The target is a putative pre-16S rRNA nuclease from the Patescibacteria group.

Target sequence: MKGKTTIMNMGRVLAIDYGTKRVGLATAWAGLAEPLKVIQNDGTNALYATLQAVIEEIRPELIVVGLSENEMAEQTRTFVKNLKEYLWQSMEAVPEFVFTDETLSSAEVQRKLKEAGHRDLRQEMIDHYAAAQFLQEYLDLHQSSESQ

Starting minibinder sequence: NLTVEEIEALIESKDITDEEYDEAEDALLDMMSDGLEELEESDDDEDSKEIDRMILRAFSLLAKLLKIYRQ

Folding the sequences together gives this model.
């Protein structure tokens, strides 16, 4: 062993794209992000219980949470605070959380895809791709730092 | 229609004409829309994962293209 673990040996990473109606999820390991699923947000503790189940199944060492600008960023920070409090009461170890900025380009891609669709595209069909995209960008930036 | 490899080359050039942008955008949006249709019809886990990767790749390329073109 080279004396330190590379970012690719950290285990799984989970990404959360928080929204008031839906939450998009993605995972990664070995530096490659994949879409996972979209779950509904009804504004109750059911969301936290569902996320706990996902976290227990995936066993991520890091959770990356996307931040948009404006009022949604504050709601996302509050969501993360509440989620952490919930997990600390229920789990022996709570993964590390970090925030990353979502780009305006991602929102524009989603808008264009809905406009170009030949049938009704629902947001629940695309939120997890947005999560995977910002997760991949995050990993690419931090992987470059690690490989110096 | 432009291929993914050709679109990647456009992004690397960072000198994209309006016509090239429009053509690349159309190709990437078509790939994502077609992939989402295929997912609704797919019942094979390995095919679904391959389709997911294609959709994500197209999504990511269009996001990069927008960032460059809007500059």
């Amino acid at each position: 062993m080279k004396g330190k673990t590379t970012i690719m040996n950290m285990g799984r990473v989970l990404a959360i794209d928080y929204g008031t109606k839906r939450v998009g999820l993605a995972t990664a390991w070995a530096g490659l992000a994949e879409p996972l699923k979209v779950i509904q947000n009804d504004g109750t503790n059911a969301l936290y219980a569902t996320l706990q189940a996902v976290i227990e199944e995936i066993r991520p060492e890091l959770i990356v949470v996307g931040l948009s600008e404006n009022e949604m960023a504050e709601q996302t920070r509050t969501f993360v605070k509440n989620l952490k409090e919930y997990l600390w009461q229920s789990m022996e170890a709570v993964p590390e959380f970090v925030f990353t900025d979502e780009t305006l380009s991602s929102a524009e891609v989603q808008r264009k895809l809905k406009e170009a669709g030949h049938r009704d595209l629902r947001q629940e069909m695309i939120d997890h791709y947005a999560a995977a995209q910002f997760l991949q960008e995050y990993l690419d930036l931090h992987q470059s730092s690690e490989s110096q | 229609n432009l291929t993914v490899e050709e679109i990647e080359a456009l992004i690397e050039s960072k000198d994209i004409t309006d016509e090239e942008y429009d053509e690349a955008e159309d190709a990437l949006l078509d790939m994502m829309s077609d992939g989402l249709e295929e997912l609704e019809e797919s019942d094979d886990d390995e095919d679904s994962k391959e389709i997911d990767r294609m959709i994500l790749r197209a999504f990511s390329l269009l996001a990069k293209l927008l960032k460059i073109y809007r500059q």

All structures and binding outcomes described here are computational predictions, and none has been measured.

## Trial 1: Glu37Ala

Glu37, on the binder's second helix, makes no stable contact with the target. Replacing it with alanine leaves predicted affinity essentially unchanged. Ala37 finds no partner either, which suggests that this side chain contributes little here. The starting design remains the current lead.

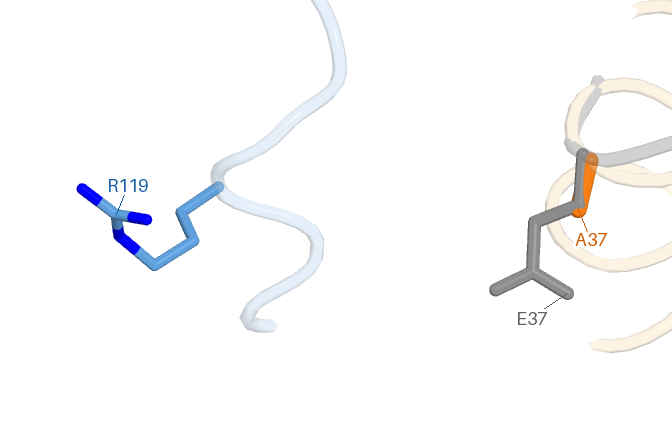
Glu37Ala near the target's Arg119, with the old side chain in gray, the new one in orange and target residues in blue. Dashes in these pictures mark polar contacts in a single prediction; a bond that most other predictions lack is treated as absent in the text.

## Trial 2: Lys67Arg

Lys67, on the binder's third helix, only grazes the target's Thr103, Ser105 and Glu137. With arginine in its place, predicted affinity is about the same. Arg67 does form a salt bridge with Glu137, but a charge pair at the edge of an interface may gain little over contact with water. The edit is not kept.

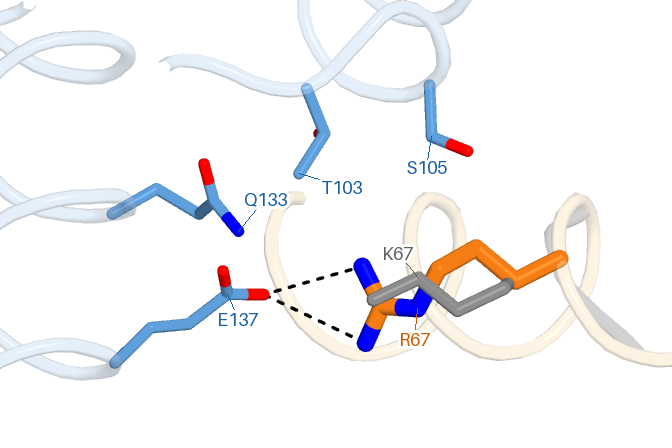
Lys67Arg with the target's Thr103, Ser105, Gln133 and Glu137.

## Trial 3: Ile55His + Leu56Val

These edits are neighbors on the third helix, where Ile55 rests against the target's Tyr129 and Leu56 against its Ala132 and Gln133. Predicted affinity is much lower, and the pair is discarded.

His55 still touches Tyr129 and adds a hydrogen bond to it. Val56 contacts the target's Pro35, Tyr129 and Ala132, but not Gln133. A more polar residue at 55 or a shorter one at 56 may spoil a close hydrophobic fit, though their effects cannot be separated.

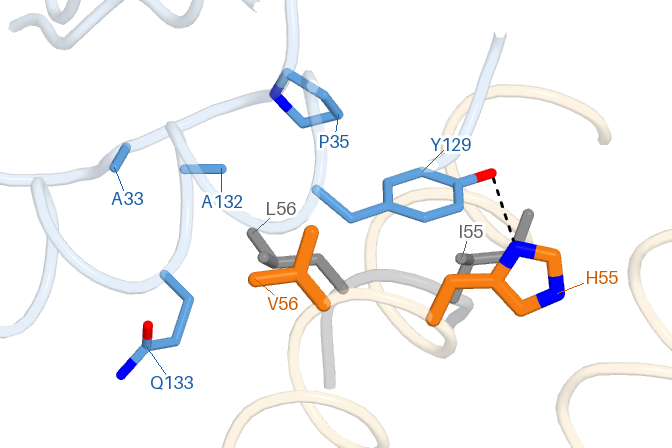
Ile55His + Leu56Val with the target's Ala33, Pro35, Tyr129, Ala132 and Gln133.

## Trial 4: Ser33Glu + Arg70Lys

The binder's Ser33, on the second helix, brushes the target's Leu113, while Arg70, near the binder's C-terminus, lightly touches the target's Leu104, Ser105 and Glu108. The pair makes no real difference to predicted affinity and is set aside. Glu33 lies against the target's Gly117 and hydrogen-bonds to its backbone, and Lys70 has no lasting contact. Either both changes matter little or they offset each other.

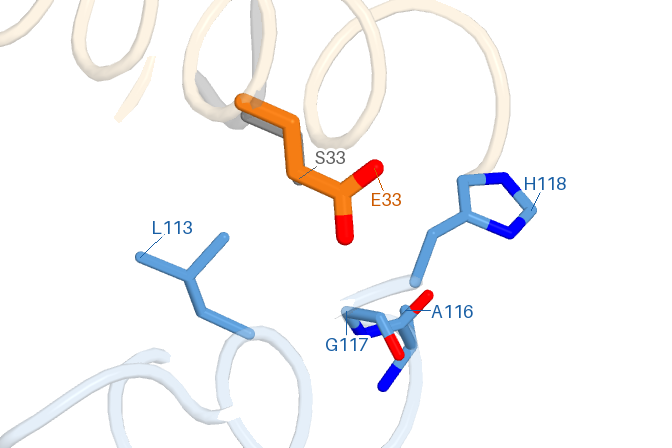
Ser33Glu with the target's Leu113, Ala116, Gly117 and His118.

## Trial 5: Leu29Asp

Leu29 extends from the binder's second helix to meet the target's Lys112 and Leu113. Aspartate gives lower predicted affinity, so leucine stays. Asp29 makes only glancing contact with the target's Leu113 and His118, and the binder's Met32 loses touch with the target's Val109. A short, charged side chain probably cannot cover the nonpolar surface formed by Leu113 and the hydrocarbon stem of Lys112.

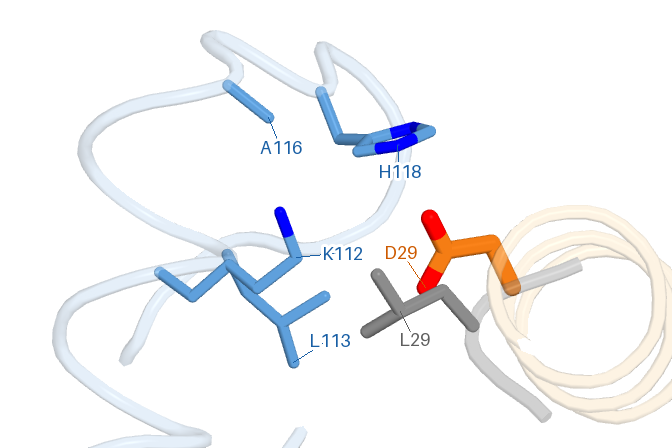
Leu29Asp with the target's Lys112, Leu113, Ala116 and His118.

## Trial 6: Asp52Trp

Asp52, early in the binder's third helix, sits against the target's Pro35 and Tyr129 and hydrogen-bonds to the tyrosine. Predicted affinity is far lower with tryptophan, and the edit is dropped. The model cannot place this variant with confidence, so its contacts offer no explanation. Crowding by the large ring and loss of the aspartate's hydrogen bond are both plausible.

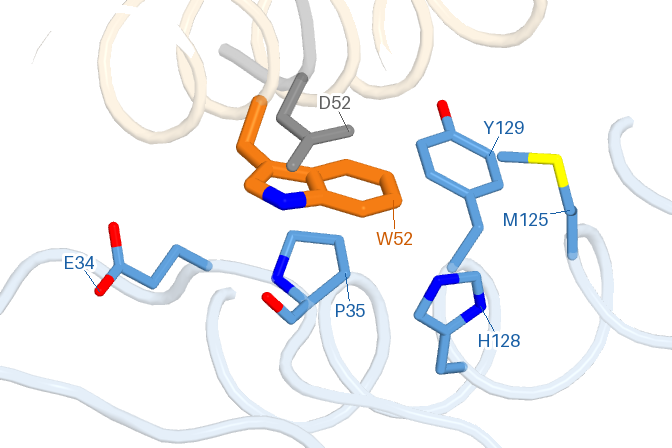
Asp52Trp with the target's Glu34, Pro35, Met125, His128 and Tyr129.

## Trial 7: Ser60Ile

Midway along the third helix, Ser60 only just reaches the target's Gln133. Isoleucine brings higher predicted affinity, and this design becomes the current lead.

Ile60 nestles against the target's Gln133 and Gln136. Glutamine has a polar tip but a nonpolar stem, and the larger side chain probably covers surface that serine leaves open. Elsewhere, the binder's Arg53 gains a salt bridge to the target's Glu34, while Leu56 slips off Gln133.

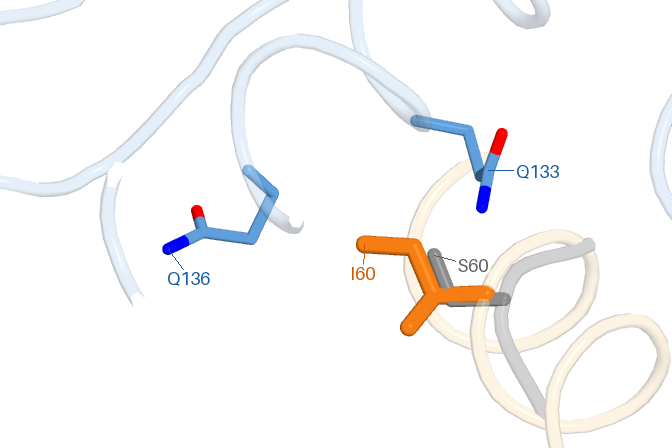
Ser60Ile with the target's Gln133 and Gln136.

## Trial 8: Ala63Val

One helical turn further on, the binder's Ala63 has only faint contact with the target's Ser105, Val109 and Gln133 in the current lead. Predicted affinity is higher with valine, which is carried forward alongside Ile60.

Val63 fits against all of those residues and the target's Ser106 too, so its extra methyl groups seem to fill spare room. The binder's Leu56 also regains contact with Gln133, and its Arg70 pairs with the target's Glu108.

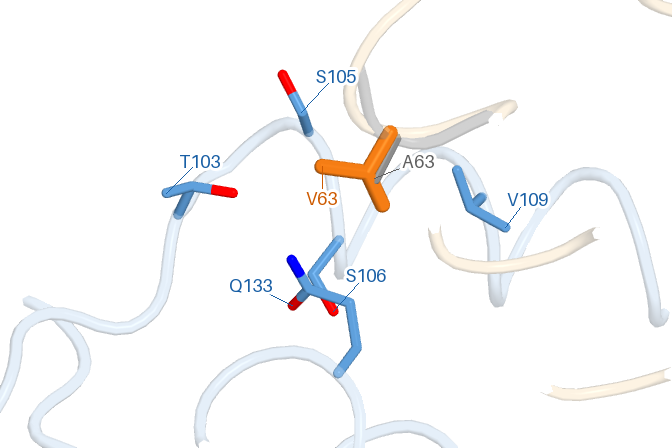
Ala63Val with the target's Thr103, Ser105, Ser106, Val109 and Gln133.

## Trial 9: Lys67Arg

This edit returns in a new setting: the binder's Lys67 now leans on the target's Thr103 and Ser105 and forms its own salt bridge with Glu137. Predicted affinity holds steady. Arg67 keeps the salt bridge and hydrogen-bonds to Thr103, while the binder's Leu66 loses contact with Ser105. Either positive residue appears to serve, and the current lead keeps lysine.

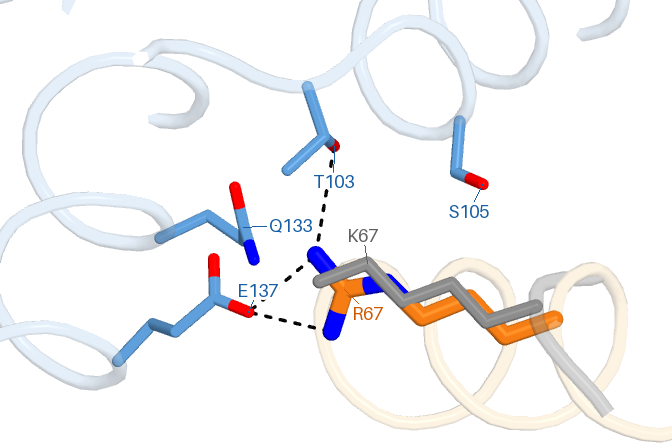
Lys67Arg with the target's Thr103, Ser105, Gln133 and Glu137.

## Trial 10: Lys14Gly

Lys14 sits in a binder loop and has no consistent contact with the target. Glycine produces no appreciable change in predicted affinity and is not adopted. Gly14 is likewise clear of the interface, which probably explains why the side chain can be removed so cheaply.

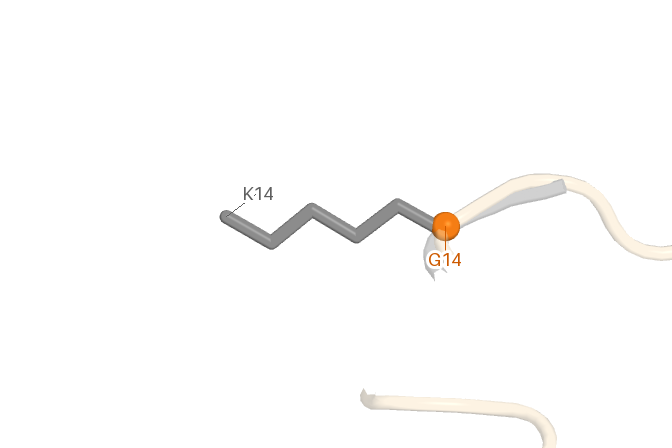
Lys14Gly, with no target residue near enough to be drawn.

## Trial 11: Leu36Phe + Phe59Tyr

Leu36, on the binder's second helix, touches the target's Leu113 and Leu121. Phe59, on the third, is surrounded by the target's Ser106, Val109, Gln110, Tyr129, Ala130 and Gln133. Together, the edits give higher predicted affinity, and both join the current lead.

Phe36 spreads across the target's Leu121, Met125, Ile126 and Tyr129, a hydrophobic patch suited to an aromatic ring. Tyr59 retains much of the old packing and adds a hydrogen bond to the backbone of the target's Leu104. The binder's Asp30 and Ser33 also gain hydrogen bonds to the target's His118, although Met32 leaves Leu113. Fuller packing and the new polar contacts could both help, and neither edit can be credited alone.

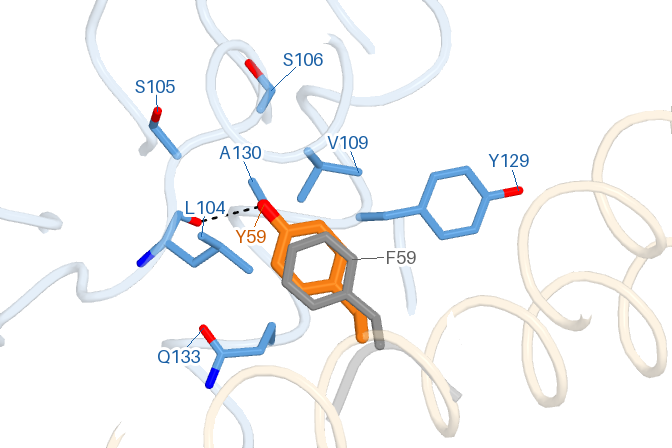
Phe59Tyr with the target's Leu104, Ser105, Ser106, Val109, Tyr129, Ala130 and Gln133.

## Trial 12: Ser33Asp

The binder's Ser33 now sits against the target's His118 and hydrogen-bonds to it. Predicted affinity is lower with aspartate, so serine is retained. Asp33 merely skims the target's Gly117, His118 and Arg119, and the lost hydrogen bond is a likely cause. Charge alone is a less convincing explanation, since glutamate was tolerated here in trial 4, albeit with a second edit and before the His118 contact had formed.

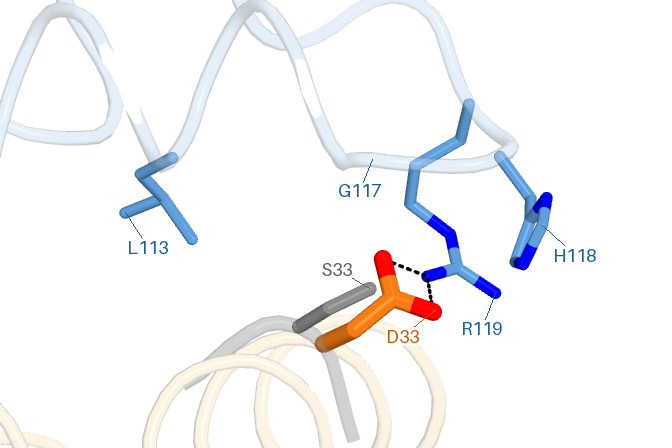
Ser33Asp with the target's Leu113, Gly117, His118 and Arg119.

## Trial 13: Ile55Met + Leu56Gln

In the current lead, Ile55 still contacts the target's Tyr129, and Leu56 its Ala132 and Gln133. The double edit has much lower predicted affinity and is rejected.

Met55 stays on Tyr129. Gln56 shifts to the target's Pro35 and Tyr129 and hydrogen-bonds to the backbone of the target's Ala33. Further away, the binder's Asp30 loses its bond to the target's His118. As in trial 3, residue 56 gives up Gln133, hinting that leucine's shape matters, but both trials also change residue 55.

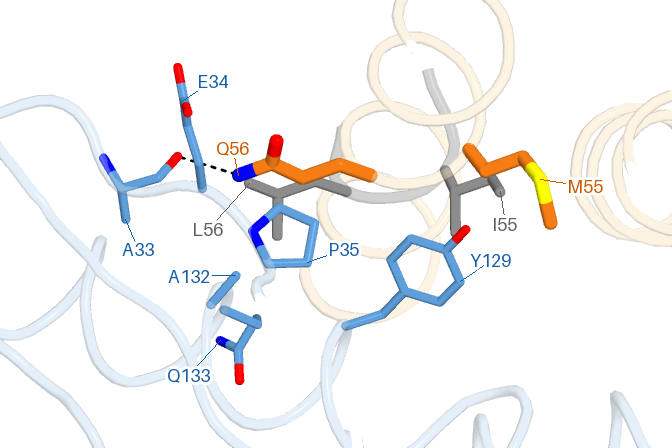
Ile55Met + Leu56Gln with the target's Ala33, Glu34, Pro35, Tyr129, Ala132 and Gln133.

## Trial 14: Glu40Ile

Glu40, late in the binder's second helix, forms a salt bridge with the target's Arg119. Swapping it for isoleucine leaves predicted affinity about level. Ile40 lies against the target's Arg119 and Met125, while the binder's Glu37 takes over the salt bridge. That handover may explain why the loss of Glu40 is tolerated. The current lead is unchanged.

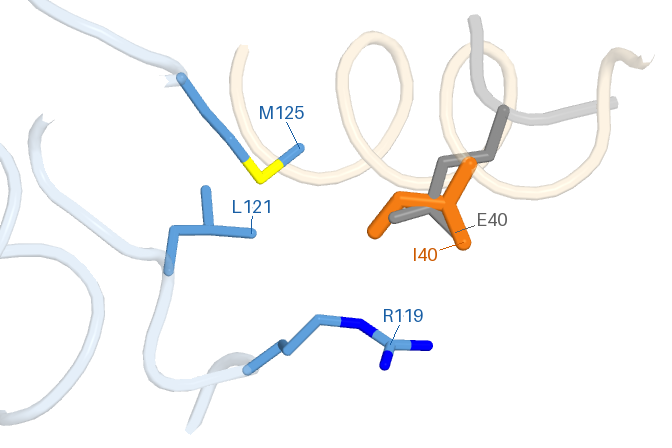
Glu40Ile with the target's Arg119, Leu121 and Met125.

## Trial 15: Glu25Ala + Asp52Ser

The binder's Glu25, on the second helix, has a salt bridge to the target's Lys112, while Asp52 touches the target's Pro35 and hydrogen-bonds to Tyr129. Predicted affinity comes out lower, and neither edit is kept.

The binder shifts on the target, bringing Ala25 against the target's His118 and drawing Leu29 away from Lys112. Ser52 preserves the hydrogen bond to Tyr129 but no longer reaches Pro35. Losing the salt bridge or the fuller fit of aspartate could each unsettle the arrangement.

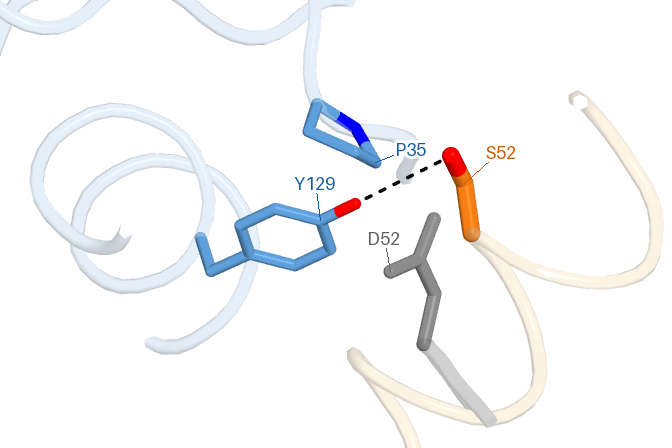
Asp52Ser with the target's Pro35 and Tyr129.

## Trial 16: Leu29Pro + Leu62Ala

Leu29 covers the target's Lys112 and Leu113, and Leu62, on the binder's third helix, meets the target's Leu104. With both replaced, predicted affinity is far lower, so the leucines stay.

Pro29 touches only Lys112, and Ala62 contacts the target's Val109 instead of Leu104. The binder's Asp30 and Ser33 both lose their hydrogen bonds to the target's His118. Proline may distort the second helix, since it lacks a backbone NH, and both edits remove hydrophobic bulk. Their shares of the effect are unknown.

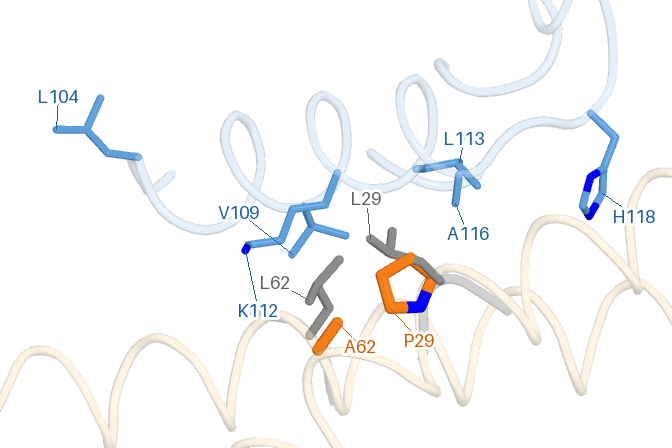
Leu29Pro + Leu62Ala with the target's Leu104, Val109, Lys112, Leu113, Ala116 and His118.

## What the predictions favor

The best design is the one from trial 11, carrying Leu36Phe + Phe59Tyr + Ser60Ile + Ala63Val. Its interface is modelled with confidence, and its predicted affinity is much higher than that of the starting design.

Final sequence: NLTVEEIEALIESKDITDEEYDEAEDALLDMMSDGFEELEESDDDEDSKEIDRMILRAYILLVKLLKIYRQ

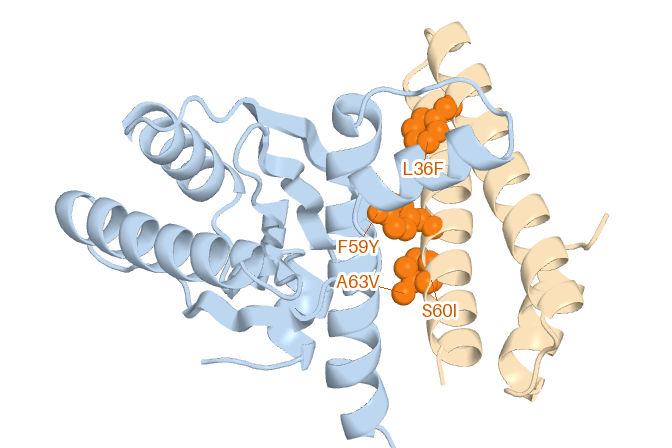
The final complex, with the target in pale blue, the binder in pale orange and the side chains that differ from the start as orange spheres.

The predictions favor close nonpolar packing from the binder's second and third helices. On the third, Ile55 and Leu56 cover the target's Tyr129, Ala132 and Gln133. Branched hydrophobic residues suit binder positions 60 and 63, which flank Gln133, and these are the edits that raise predicted affinity on their own. On the second helix, leucine at 29 suits the target's Lys112 and Leu113. Aromatic residues at 36 and 59 are favored as a pair, with phenylalanine on the target's patch around Met125 and Ile126, and tyrosine reaching the backbone of its Leu104.

Polar contacts appear to depend on fit. The models favor keeping the binder's Ser33 by the target's His118, Asp52 by Tyr129 and, less certainly, Glu25 by Lys112. There is more freedom at binder positions 14, 37, 40 and 67.

The predictions argue against aspartate at binder position 29, aspartate at 33 once serine engages His118, and tryptophan at 52. They also disfavor the tested replacements of the Ile55 and Leu56 pair, and proline at 29 combined with alanine at 62. On this surface, a new hydrogen bond or salt bridge is no guarantee of higher predicted affinity, especially when it displaces well-fitted packing.